Biochemist: The target is immunity protein 26 of a polymorphic toxin system from Paenibacillaceae, possibly just one domain, and the binder is a nanobody, numbered sequentially.

Target: MVRRKKAGTTKLGVNTKGKRKLVHCERSYFWYVKEDDEDYGRIKLFIVSDDKKFIVSYEVGQSKQVRIPFIVVMGLEFGGLKNGGRSSWVRVQTPLWDDEVITPGLVKTIIEWSLMGKESLVFVDWNGNVIC

Starting nanobody: QVQLQESGGGSVQAGGSLKLSCAASGRIYSIEIVGWFRQAPGQDREFVATILRDGSPDYADSVKGRFTISRDNAKNTGYLQMNSLKPEDTAVYYCAALVFIGDNWFDIEEYWGQGTQVTVSS

How does it sit?

Structural biologist: Every structure and outcome here is a model's prediction, not a measurement. CDR3 makes much of the interface: Leu98 and Ile108 lie against a hydrophobic surface formed by the target's Tyr32, Phe46, Ile55, Met74 and Trp89, while Phe106 meets target Lys19 and Phe30. CDR2 reaches the target loop around Arg86.

Biochemist: What does Leu52→Gln + Asp107→Leu + Ile108→Leu do?

Structural biologist: It ranks lower than the start. Leu52 rested on target Leu76, Asp107 grazed the target's lysines, and Ile108 lay against the hydrophobic surface. The variant has no reliable placement, so the cost can't be traced to one mutation.

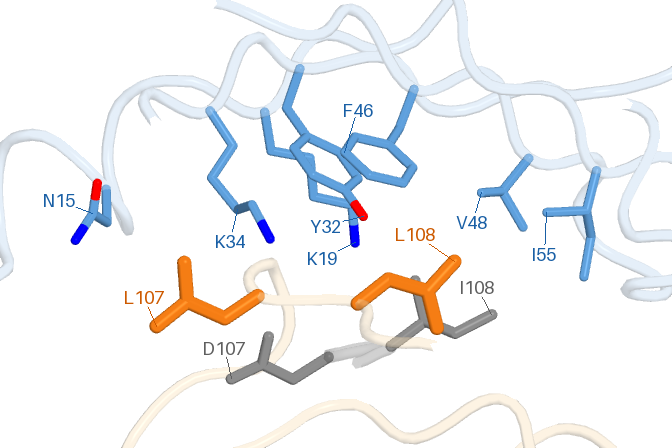
Ile108→Leu and Asp107→Leu near target Tyr32, Lys34 and Phe46, with old side chains gray, new ones orange and target residues blue. In every panel, a dashed line is a polar contact in that particular model; a bond that most other predictions lack is treated as absent in the text.

Biochemist: And Asp58→Ser + Glu109→Ile + Glu110→Asp?

Structural biologist: The calculation strongly disfavors it. Asp58 hydrogen-bonded to the backbone of target Ser87, Glu109 paired with target Lys34, and Glu110 leaned on target Trp89. With the docking now uncertain, I can't say which change matters.

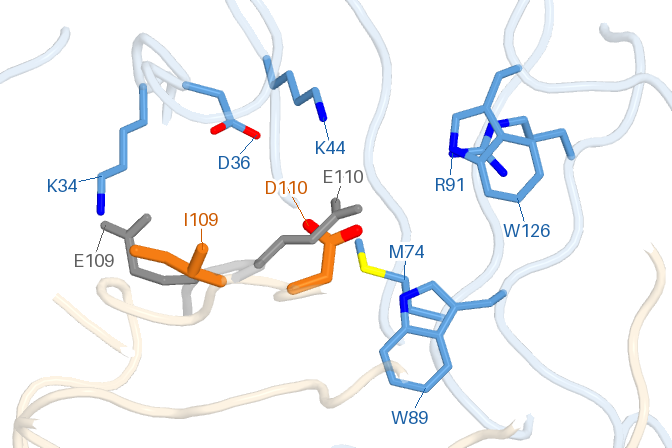
Glu110→Asp and Glu109→Ile, with target Lys34, Lys44 and Trp89.

Biochemist: What about Ala97→Thr alone?

Structural biologist: It is predicted to be harmless, with no real gain. Either side chain only brushes target Trp89, and the start remains the parent sequence.

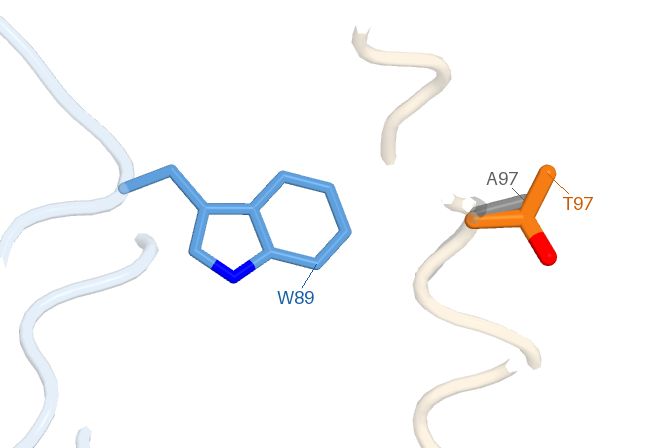
Ala97→Thr beside target Trp89.

Biochemist: Thr50→His, in CDR2?

Structural biologist: That underperforms in silico. Threonine hydrogen-bonded to target Ser88. The larger histidine ring may not fit there, though the model offers no dependable arrangement to check.

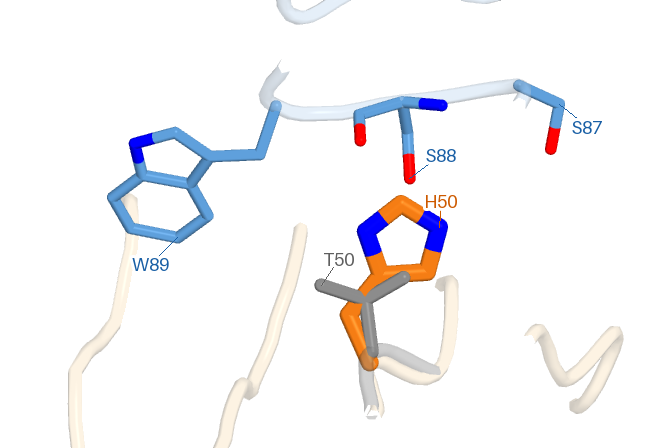
Thr50→His laid onto the earlier pose, with target Ser87, Ser88 and Trp89.

Biochemist: How does Leu98→Phe fare?

Structural biologist: It is predicted to impair binding severely. Leucine nestled among target Ile55, Met74 and Trp89, whereas the variant finds no convincing position. Both residues are hydrophobic, so I suspect the rigid ring is the wrong size and shape.

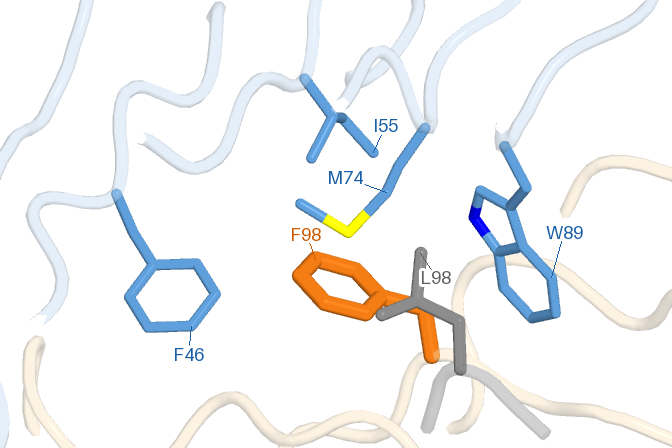
Leu98→Phe among target Ile55, Met74 and Trp89.

Biochemist: And Ala96→Tyr + Asp107→Trp + Ile108→Trp?

Structural biologist: It ranks far lower. Ala96 sat against target Trp89, Asp107 at the rim and Ile108 on the hydrophobic surface. These large aromatics may crowd the interface, but the complex is too uncertain to show where.

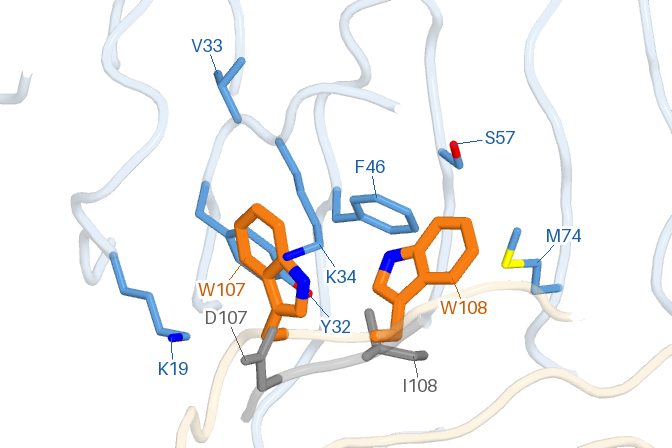
Ile108→Trp and Asp107→Trp laid onto the earlier pose, with target Tyr32, Lys34 and Phe46.

Biochemist: What comes of Ser56→Ile + Trp105→Pro + Glu109→Ser?

Structural biologist: This variant outperforms the start in silico and becomes the parent sequence. Ile56 gains a light touch on target Leu76, but Pro105 only skims target Lys52, where tryptophan packed, and Ser109 gives up the salt bridge to target Lys34. Those contacts don't explain the gain. Proline might stiffen CDR3, though its effect isn't isolated.

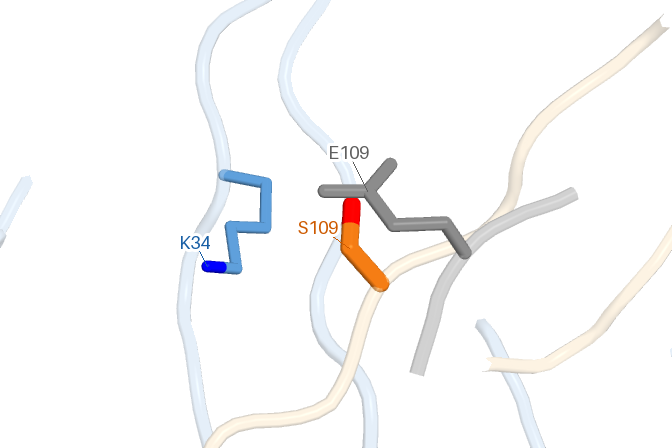
Glu109→Ser beside target Lys34.

Biochemist: Then Glu32→Tyr + Ile101→Asp + Asn104→Asp?

Structural biologist: It is predicted to improve binding, and all three carry forward. The binder's Glu32 lay against target Lys52; tyrosine hydrogen-bonds to that residue's backbone and reaches target Ile55 and Gly75. Asp104 forms a new salt bridge with target Lys19, while position 101 loses its faint contact. The nanobody also shifts, and Phe106 gains a backbone hydrogen bond to the target's Tyr32. The added packing and charge pairing could both contribute.

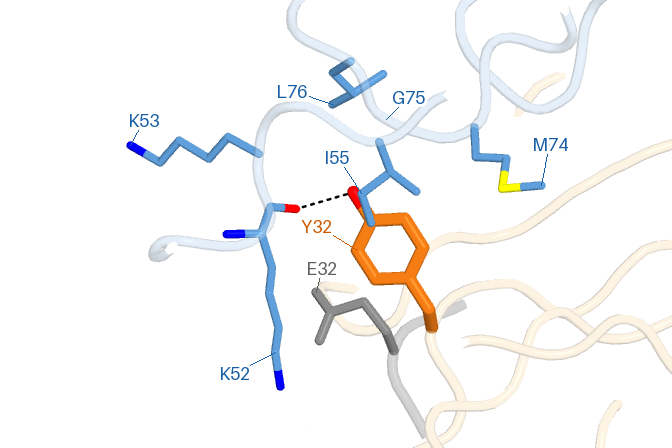
Glu32→Tyr near target Lys52, Ile55 and Gly75.

Biochemist: What does Ala97→Asp do to that parent?

Structural biologist: It is predicted to be very harmful. The residue still only grazes target Trp89, but contacts fall away elsewhere, including binder Tyr32 with target Gly75 and binder Asp58 with target Ser87. Since threonine was tolerated, a charge at the base of CDR3 may unsettle the loop.

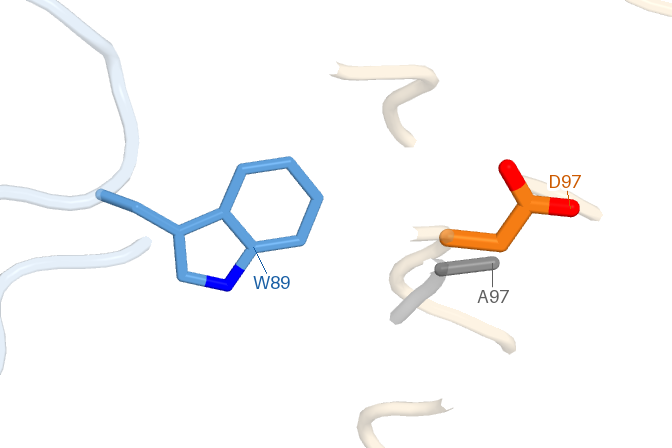
Ala97→Asp beside target Trp89.

Biochemist: And Thr50→Ser + Ala97→Val + Glu110→Met?

Structural biologist: The calculation disfavors it. Ser50 gains a hydrogen bond to the backbone of target Arg86, Val97 loses touch with target Trp89, and Met110 leans on that ring as glutamate did. Meanwhile binder Tyr32 trades its hold on target Lys52 and Gly75 for a bond to target Met74, which may be a poor exchange.

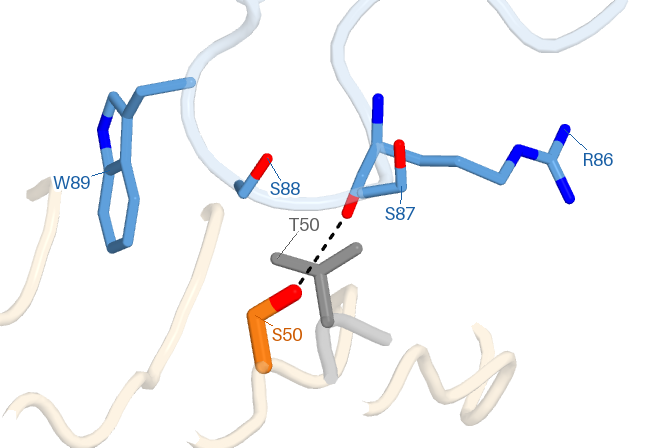
Thr50→Ser near target Arg86, Ser88 and Trp89.

Biochemist: Asp107→Ser by itself?

Structural biologist: That ranks lower. In this parent, Asp107 hydrogen-bonds to target Tyr32 and forms a salt bridge with target Lys34. Serine keeps neither, and the nanobody shifts, pulling Pro105 and Phe106 from target Lys52. The negative charge probably helps anchor the loop.

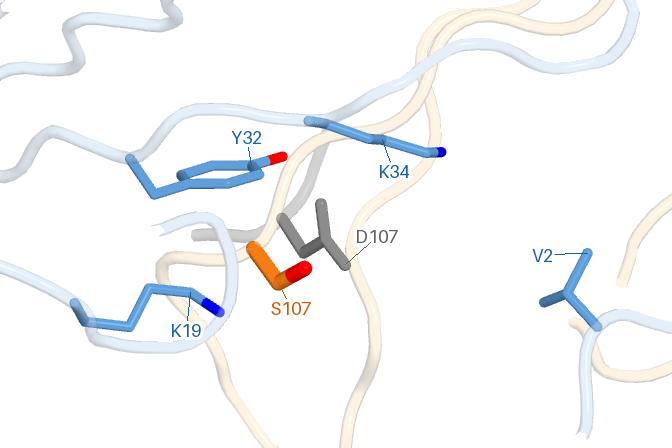
Asp107→Ser near target Tyr32 and Lys34.

Biochemist: What about Ile108→Trp on its own?

Structural biologist: It underperforms badly in silico, with no trustworthy docking. Isoleucine fitted against target Phe46, Ile55 and Met74 while its backbone hydrogen-bonded to target Tyr32 and Lys34. An indole is probably too bulky to allow both.

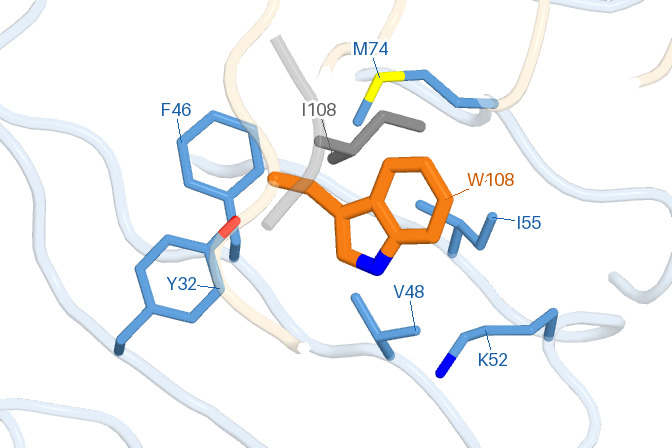
Ile108→Trp among target Tyr32, Phe46, Ile55 and Met74.

Biochemist: And Arg53→Ile?

Structural biologist: It is favored by the calculation and joins the parent sequence. Arginine put a positive charge near target Lys52. Isoleucine makes no lasting contact, and binder Phe37 even loses target Trp126, so the benefit probably comes from relieving repulsion.

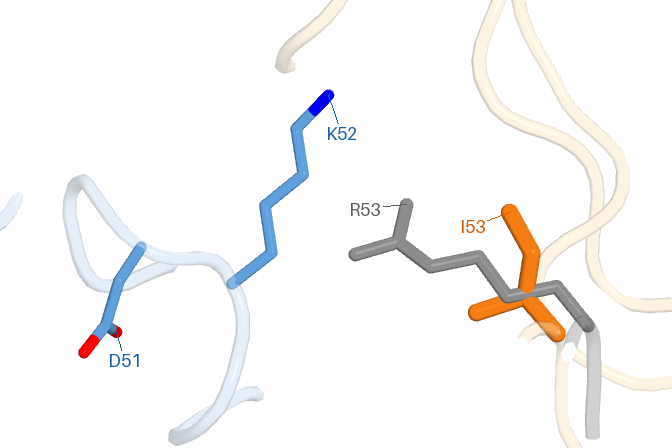
Arg53→Ile near target Asp51 and Lys52.

Biochemist: How about Asp103→Ser + Ile108→Asn + Ser109→Arg?

Structural biologist: It is strongly disfavored, and its placement is unresolved. Asp103 had no stable contact, but Ile108 covered hydrophobic side chains and Ser109 hydrogen-bonded to target Lys34. A polar amide on that surface, or arginine beside that lysine, could each be costly.

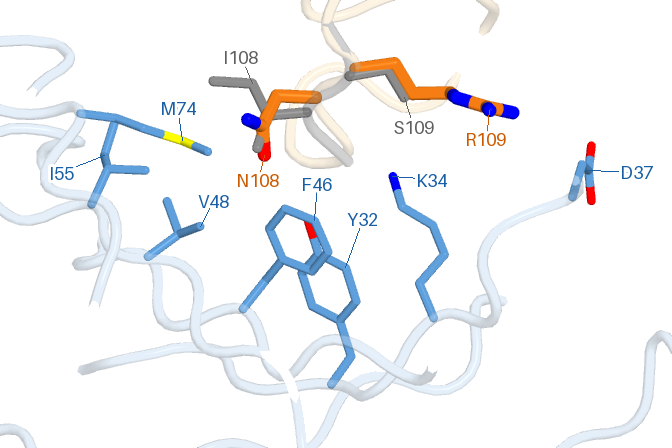
Ile108→Asn and Ser109→Arg laid onto the earlier pose, with target Lys34, Phe46 and Ile55.

Biochemist: And Tyr32→Ser + Ile33→Met + Phe106→Gln?

Structural biologist: Binding is predicted to be greatly impaired. Ser32 lacks tyrosine's hydrogen bond to target Lys52 and hardly reaches target Ile55. Gln106 keeps target Lys19 and Phe30 but loses Val48, Asp50 and Lys52. Met33 preserves the contact with target Trp89, so the missing aromatic rings are the likelier cause.

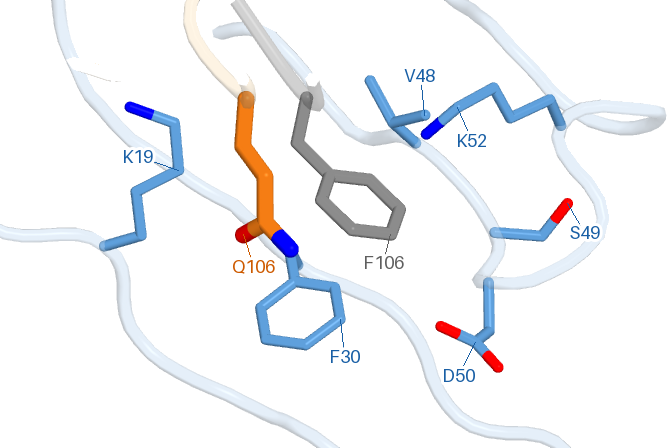
Phe106→Gln near target Lys19, Phe30, Val48 and Lys52.

Biochemist: What does Thr50→Ser + Asp58→Pro + Asp103→Thr give?

Structural biologist: It ranks much lower. Position 50 loses a faint contact with target Trp89, position 58 still skims the loop at target Gly85, and position 103 stays clear of the target. Binder Phe100, however, comes off target Val48 and Ile55. The effect seems indirect, and the local contacts don't explain it.

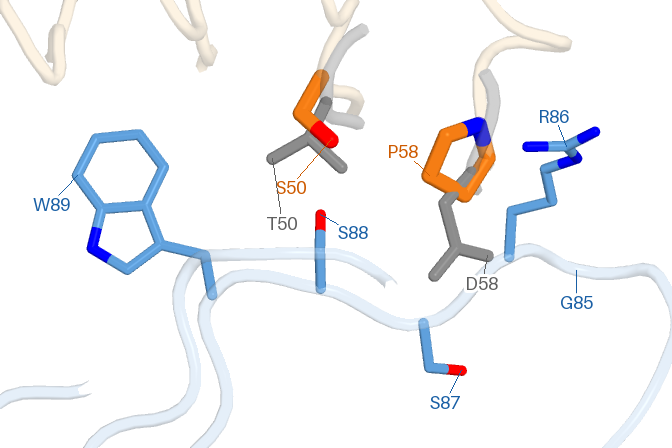
Asp58→Pro and Thr50→Ser near target Gly85, Arg86 and Trp89.

Biochemist: Which design comes out best overall?

Structural biologist: The one carrying Glu32→Tyr + Arg53→Ile + Ser56→Ile + Ile101→Asp + Asn104→Asp + Trp105→Pro + Glu109→Ser. It ranks far above the start, with a confidently predicted interface.

Final nanobody: QVQLQESGGGSVQAGGSLKLSCAASGRIYSIYIVGWFRQAPGQDREFVATILIDGIPDYADSVKGRFTISRDNAKNTGYLQMNSLKPEDTAVYYCAALVFDGDDPFDISEYWGQGTQVTVSS

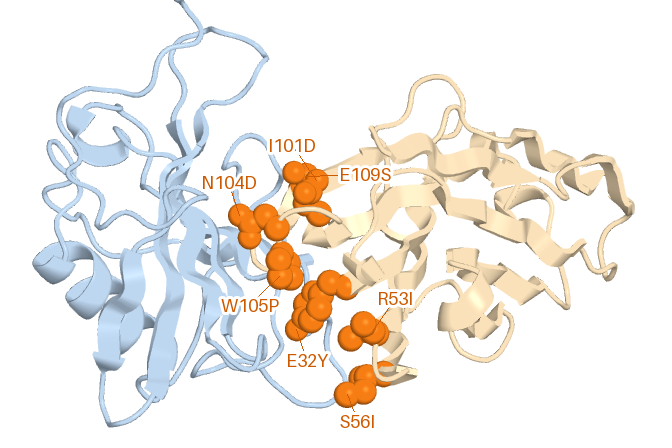
The final complex, with the target pale blue, the binder pale orange and side chains that differ from the start as orange spheres.

Biochemist: So what does this target want from a binder?

Structural biologist: The predictions favor medium-sized aliphatic side chains at binder positions 98 and 108, against the target's Phe46, Ile55, Met74 and Trp89, with the backbone at 106 and 108 hydrogen-bonded to the target strand. Aromatic rings at binder positions 32, 100 and 106 extend the packing around target Val48, Lys52 and Ile55. Aspartates at 104 and 107 pair with target Lys19 and Lys34, though only the one at 107 is tested alone.

They argue against aromatic bulk at binder positions 98 and 108, histidine at 50, aspartate at 97, and a positive charge at 53, close to the target's Lys52.